# Mutating a minibinder against HypA

The target was the hydrogenase maturation factor HypA from the Terrabacteria group.

Target sequence: MHELSIMSHLLDMVEEEAARVHATRVVGINLTVGDRTHMVEDSLLFCFELLAADTVAQGAQLHITRTATQFHCDRDGDYTPAGDDFRCPACQELGALTERGNELLVQSIEVET

Starting binder sequence: NPPAAIFPVGSKLYILKNPVSYGLPFSEYVKVAEKQVRKWRRKGDPEMTAIFEALLEISLIDVIIENQ

Here is the predicted structure of the unmutated complex.
């Protein structure tokens, strides 16, 4: 999976919303990126700079919020695994992988109209 | 609310919460790179054209590796 295609799709969404609200410029973009996506932040920023050039989003600040991978233990609740050990730290039973940390979404944009 | 970033006076915040699909096949990355090569060739910008031609080559190598 490549950050280029992902950033292209993100920018399509941003440009579509900017057009819908008649924005003249996009000044900020807020992303939520989960650790399970394995997205490299520097690669996302690099792809953004290239793909945003000569668009309404050129020069916009890209703000990335990360979310952690989480497992669920029925006994002890949610936990983040330590390295290669995926067992619940309290009871040592293997928990269930949750959807937390699997996020990839455009939270919001800031525009000038 | 955005974190510490300062937006210009008069800017307007629009909440989207749009999820993005990922895990697309490498052939989709080739399409993105090809589209950008065509864009920058049309604009007559040789530096941007060369950048996306390099990204296109990398994407094609990934498709070849995926299919082996």
């Amino acid at each position: 999976m490549h950050e280029l295609s992902i950033m292209s799709h993100l920018l399509d969404m941003v440009e579509e919303e900017a057009a819908r609200v008649h924005a003249t410029r996009v000044v900020g973009i807020n992303l939520t990126v989960g650790d399970r996506t394995h997205m490299v932040e520097d690669s996302l920023l690099f792809c953004f700079e290239l793909l945003a050039a000569d668009t309404v989003a050129q020069g916009a600040q890209l703000h990335i919020t990360r979310t952690a991978t989480q497992f669920h233990c029925d006994r002890d609740g949610d936990y983040t695994p330590a390295g290669d050990d995926f067992r619940c730290p309290a009871c040592q039973e293997l928990g269930a992988l949750t959807e937390r940390g699997n996020e990839l979404l455009v939270q919001s944009i800031e525009v000038e109209t | 609310n955005p974190p510490a970033a300062i937006f210009p006076v008069g800017s307007k915040l629009y909440i989207l919460k749009n999820p993005v699909s990922y895990g697309l096949p490498f052939s989709e990355y080739v399409k993105v790179a090809e589209k950008q090569v065509r864009k920058w060739r049309r604009k007559g910008d040789p530096e941007m054209t060369a950048i996306f031609e390099a990204l296109l080559e990398i994407s094609l190598i990934d498709v070849i590796i995926e299919n082996q």

Every structure and outcome here reflects a computed prediction, not a laboratory measurement.

1. The first candidate combined binder mutations K12T in strand 2, Y22T in a loop and D62H in helix 2. The starting design, which served as the first baseline, could not be placed reliably on HypA, so the original residues had no assignable contacts. Predicted affinity decreased. The candidate's placement was also uncertain, leaving the loss unexplained, and the mutations were dropped.

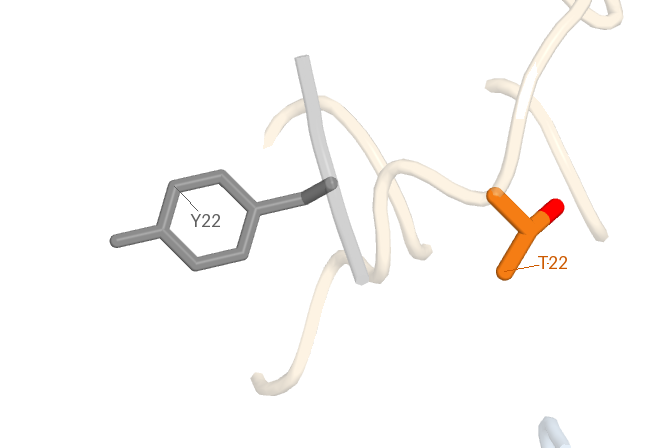
Binder mutation Y22T, with the old binder laid onto the new pose, the old side chain gray and the new one orange; target residues, blue in other close-ups, are too distant to be drawn. The close-ups each come from a single predicted structure, whose polar contacts are dashed; the text follows the consensus of the predictions, so the two can differ.

2. L16E replaced a hydrophobic loop residue of the binder, its partners unknown, with an acidic one. Predicted affinity was essentially unchanged. No dependable binding mode emerged to show what the glutamate might touch, and the baseline kept L16.

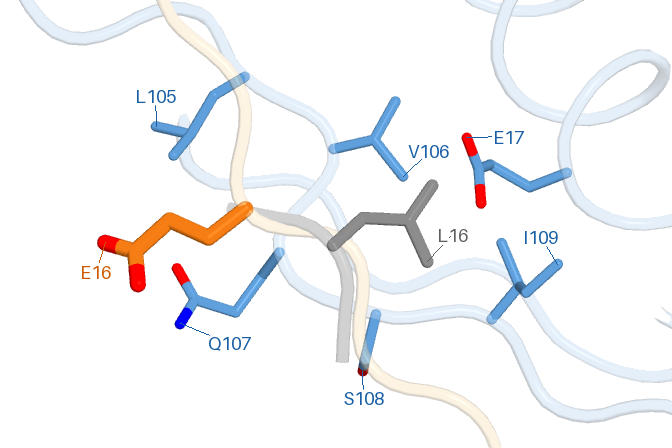
Binder mutation L16E, with target residues E17 and L105 to I109.

3. In the binder's helix 1, K39T exchanged a lysine with no established contacts for a short, neutral side chain. This candidate was predicted to bind worse and was set aside. Its position on HypA remained unresolved. The lost charge or threonine's weaker preference for helices may have mattered, but no contacts were available to support either idea.

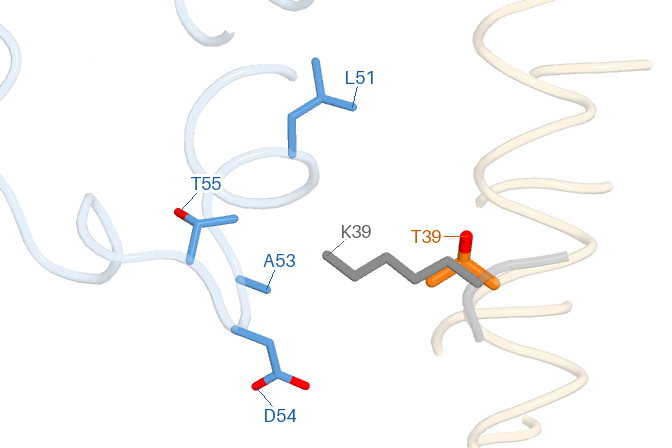
Binder mutation K39T, with target residues L51, A53, D54 and T55.

4. The binder next received S11K in strand 2, A33L in helix 1 and D62T in helix 2, again without known partners for the old residues. Together they were expected to reduce affinity, and none was kept. With no trustworthy complex before or after, the cause could not be traced.

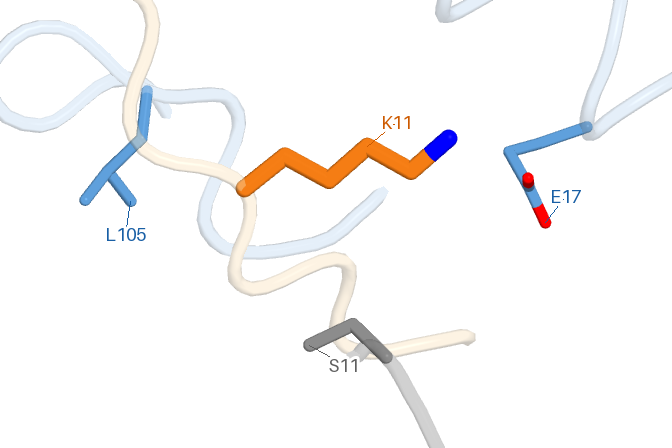
Binder mutation S11K, with the old binder laid onto the new pose and target residues E17 and L105 drawn.

5. S21P put proline in place of a binder loop serine whose contacts were undefined. Predicted affinity increased. The binder now took a well-defined position on HypA, with P21 resting against target H9. Proline restricts the backbone, so it plausibly held the loop in a suitable shape while offering a small nonpolar surface to the histidine ring. This candidate became the baseline.

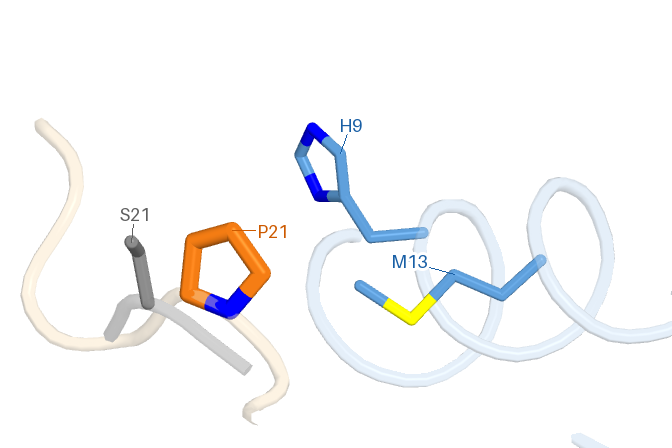
Binder mutation S21P, with target residues H9 and M13.

6. P19F, Y29L and D62L were tried together. In the baseline, binder P19 in strand 3 grazed target M13, L104 and L105, Y29 in helix 1 lay against target M1, H2 and S5, and D62 hydrogen-bonded to the backbone of target M1. The combination was predicted to bind worse and was discarded. Its placement became uncertain. Leucine could not supply the aspartate's side-chain hydrogen bond, and phenylalanine may have crowded the strand, but the individual effects were not separable.

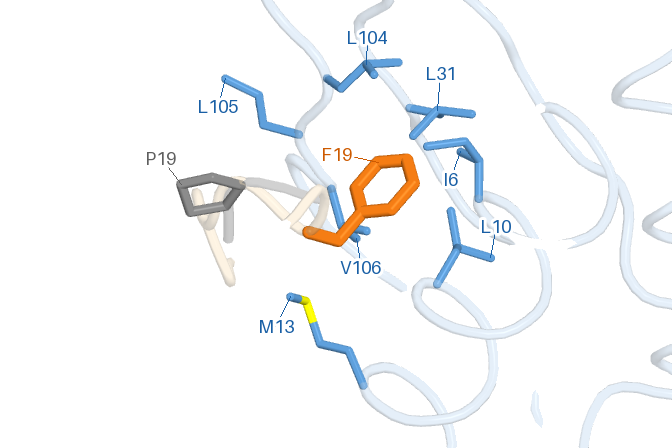
Binder mutation P19F, with target residues including M13, L104 and L105.

7. I51V shortened a side chain in the binder's helix 2 that touched target L50. Predicted affinity stayed about level. Valine still reached that leucine, suggesting that the extra carbon of isoleucine added little. The baseline retained I51.

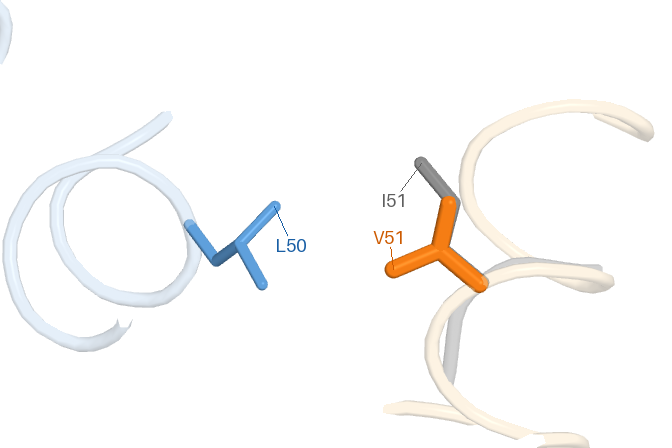
Binder mutation I51V, with target residue L50.

8. This candidate carried F7S, K17I and V20H. Binder F7 in strand 1 contacted target H63 and E110, while K17 in strand 3 made backbone hydrogen bonds with target V106 and Q107. Binder V20, in a loop, nestled among target I6, M13, L104 and L105 and paired its backbone with that of L104. Predicted affinity decreased sharply, and the complex was no longer well defined. A polar histidine in such hydrophobic surroundings was a plausible cause, although the other mutations could have contributed. All three were dropped.

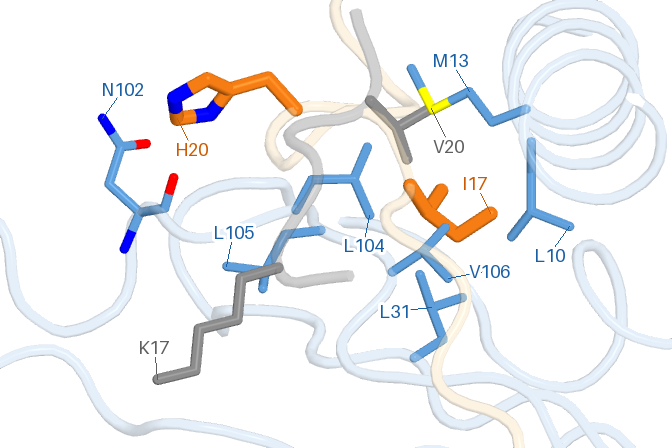
Binder mutations V20H and K17I, with the candidate laid onto the earlier design's pose, and target residues including M13, L104, L105 and V106.

9. F7L, on its own, removed the binder's aromatic ring beside target H63 and E110. The candidate was predicted to bind about as well as the baseline. Leucine made no persistent contact with HypA, so the ring's contacts had probably been worth little. F7 stayed in the baseline.

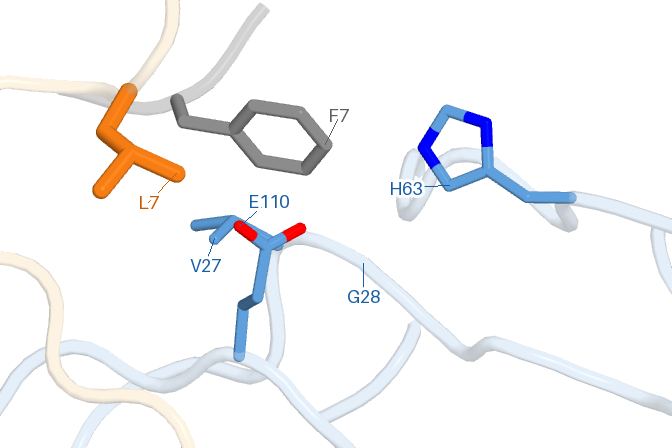
Binder mutation F7L, with target residues V27, G28, H63 and E110.

10. L24T in a binder loop was combined with V32L and W40Y in helix 1. L24 had touched target H9, V32 had met target L4 and S8, and W40 had covered target A53 and D54. The set was expected to reduce affinity greatly and was not kept. No reliable arrangement remained. Shrinking two contacting side chains while enlarging a third may have spoiled the fit, a reminder that chemically similar residues can differ importantly in shape.

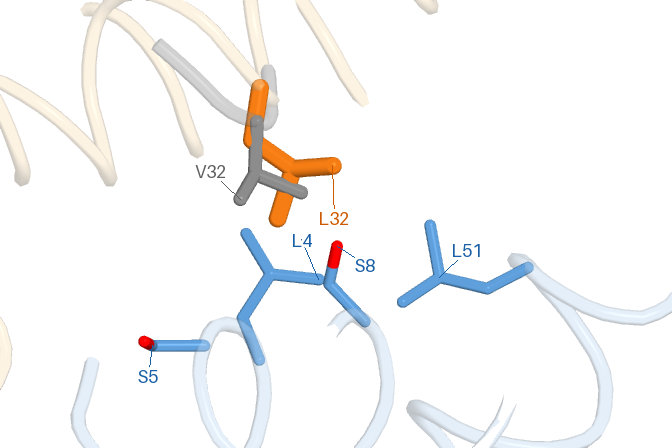
Binder mutation V32L, with target residues L4, S5, S8 and L51.

11. L13R, K43A and F52L altered the binder's strand 2, helix 1 and helix 2, respectively. L13 had leaned on target S108 and E110, K43 had formed a salt bridge with target D54, and F52 had sat against target L50 and L51. A large decrease in predicted affinity followed, and the binder could not be positioned with confidence. Alanine cannot form a salt bridge and leucine offers less surface than phenylalanine, so either could have contributed, as could the new arginine. The baseline stood.

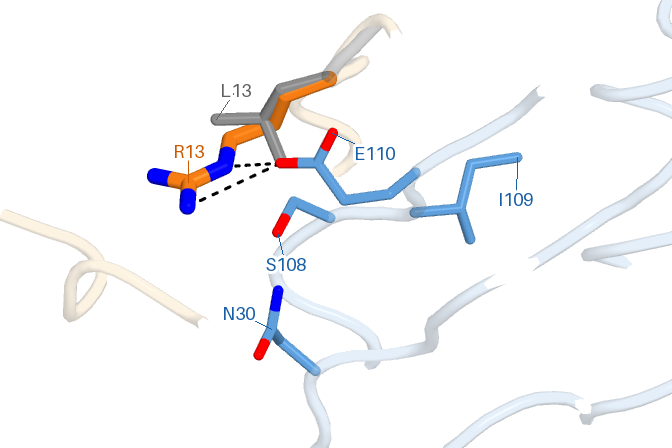
Binder mutation L13R, with target residues N30, S108, I109 and E110.

12. Another candidate joined L13K with A33L and K43Y. Binder L13 and K43 had the contacts just described, while A33 only brushed target L4. It was predicted to bind worse, lacked a clear binding mode and was discarded. Like the preceding candidate, it put a positive charge at binder position 13 and removed one at 43. Either shared feature might have been costly, but neither was tested alone.

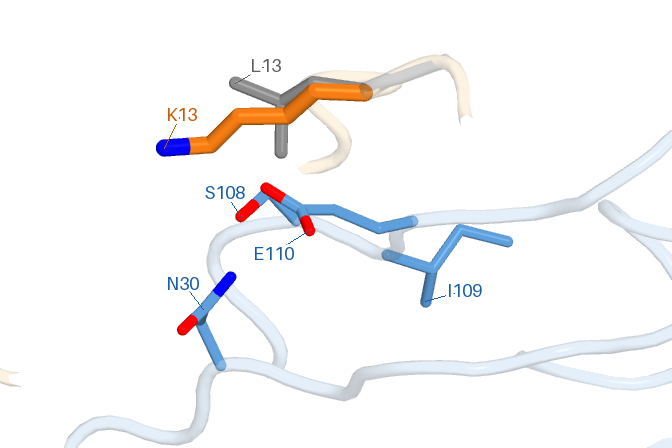
Binder mutation L13K, with target residues N30, S108, I109 and E110.

13. V20W placed the largest side chain where the binder's valine had fitted among target I6, M13, L104 and L105. Predicted affinity decreased, and the new contacts could not be assigned reliably. Tryptophan is largely hydrophobic, so size or shape was the likelier problem. A site suited to a compact nonpolar residue would also agree with the earlier candidate containing V20H. Valine was retained.

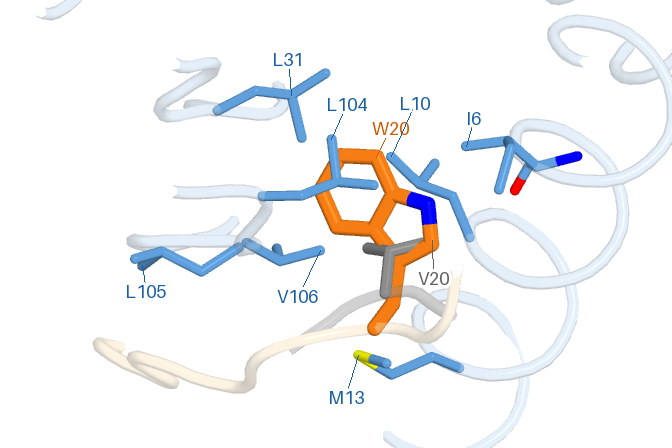
Binder mutation V20W, with target residues including I6, L10, M13 and L104.

14. I51Q introduced a polar amide where the binder's isoleucine met target L50. There was no appreciable change in predicted affinity. Glutamine preserved the contact, perhaps through its methylene groups. Together with I51V, this suggested a tolerant position, and the baseline was left alone.

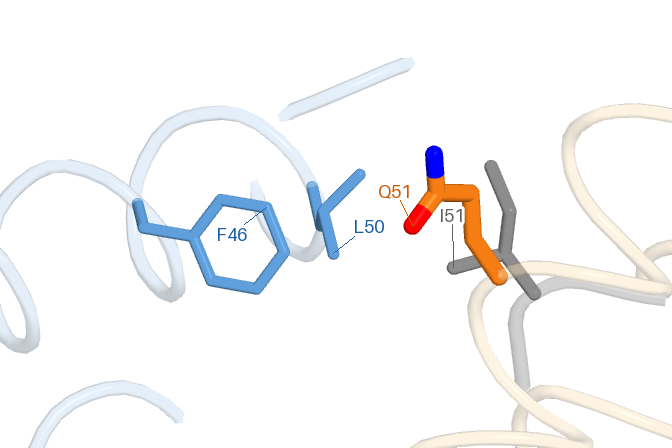
Binder mutation I51Q, with target residues F46 and L50.

15. Y29S removed the bulky ring in the binder's helix 1 that lay against target M1, H2 and S5. Predicted affinity increased greatly. S29 hydrogen-bonded to the backbone of target M1 and touched target L4. Nearby binder residues gained contacts too: L24 made a backbone hydrogen bond to target H2, F26 met target M1, and V32 reached target S5. The small serine probably let HypA's N-terminus settle more snugly against the binder, illustrating how a side chain can make contacts yet obstruct a better fit. This became the new baseline.

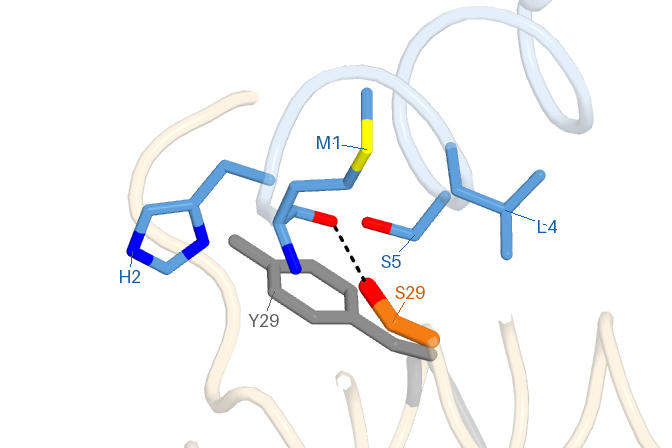
Binder mutation Y29S, with target residues M1, H2, L4 and S5.

16. F7Y, V9D and N18R came as a set. In the current baseline, neither binder F7 nor the loop residue V9 touched HypA consistently, and N18 in strand 3 made a backbone hydrogen bond with target V106. The set was expected to enhance affinity. R18 kept that bond, lay along target M13 and formed a salt bridge with target E16, though it also approached the positive charge of target R20. Binder Y7 contacted target E110, while D9 found no lasting partner. Elsewhere, binder K12 gained a hydrogen bond to target T113, and binder L16 met target V106. The arginine's contacts offered a plausible explanation, but no candidate isolated its effect. All three mutations entered the baseline.

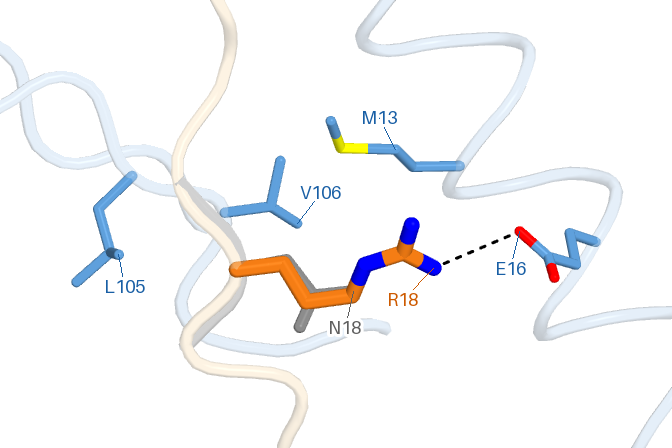
Binder mutation N18R, with target residues M13, E16, L105 and V106.

17. K17D reversed the charge of the binder residue whose backbone paired with target V106 and Q107. Predicted affinity remained much the same. Those hydrogen bonds survived, probably because they did not depend on the side chain. Binder N1 gained a contact with target R20, binder R18 was no longer close to that arginine, and binder P19 lost touch with target L105. The mutation was not carried forward.

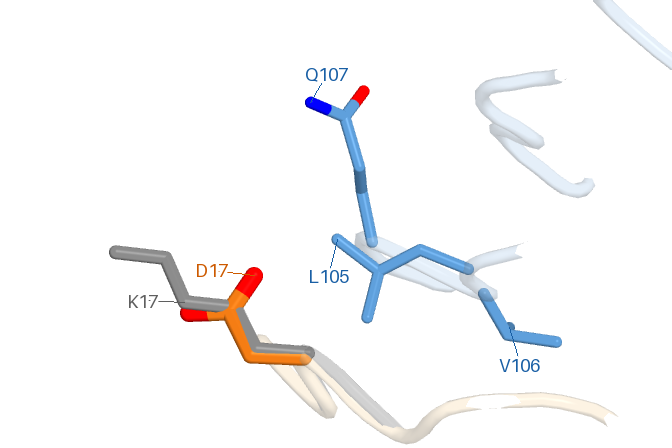
Binder mutation K17D, with target residues L105, V106 and Q107.

The best design was candidate 16, carrying F7Y, V9D, N18R, S21P and Y29S. It was predicted to bind far better than the starting design, with a confidently modelled interface.

Final binder sequence: NPPAAIYPDGSKLYILKRPVPYGLPFSESVKVAEKQVRKWRRKGDPEMTAIFEALLEISLIDVIIENQ

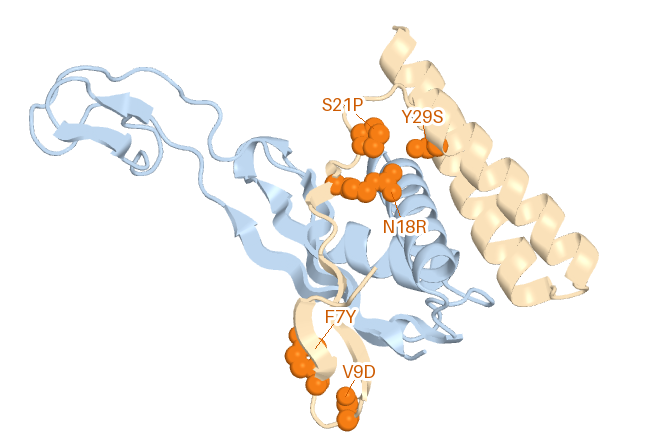
The final complex, with HypA pale blue, the binder pale orange and the side chains that differ from the start as orange spheres.

The predictions favored a binder that paired its backbone with the target's L104 to V111 strand, through binder positions 12, 14, 16, 17, 18 and 20. Beside this pairing, they favored a compact hydrophobic valine at binder position 20 and a proline at 21 against target H9. The largest single step in predicted affinity came from a small hydrogen-bonding serine at 29, next to the target's N-terminus. A long, positive side chain at 18, reaching target E16, belonged to a favorable set that also included Y7 and D9.

On the binder's helices, the preferred design kept V32 against target L4, S5 and S8, aromatic W40 and F52 against the target's L50 to D54 region, positive K43 opposite target D54, and D62 hydrogen-bonded to target M1. The evidence for these, and for binder L13 and L24, came only from combined mutations. Binder position 7 tolerated leucine, 17 tolerated aspartate, and 51 tolerated valine or glutamine. The predictions argued against bulky rings at binder positions 20 and 29, threonine in place of K39, and combinations that trimmed the helices' contacting side chains or removed the salt bridge to target D54.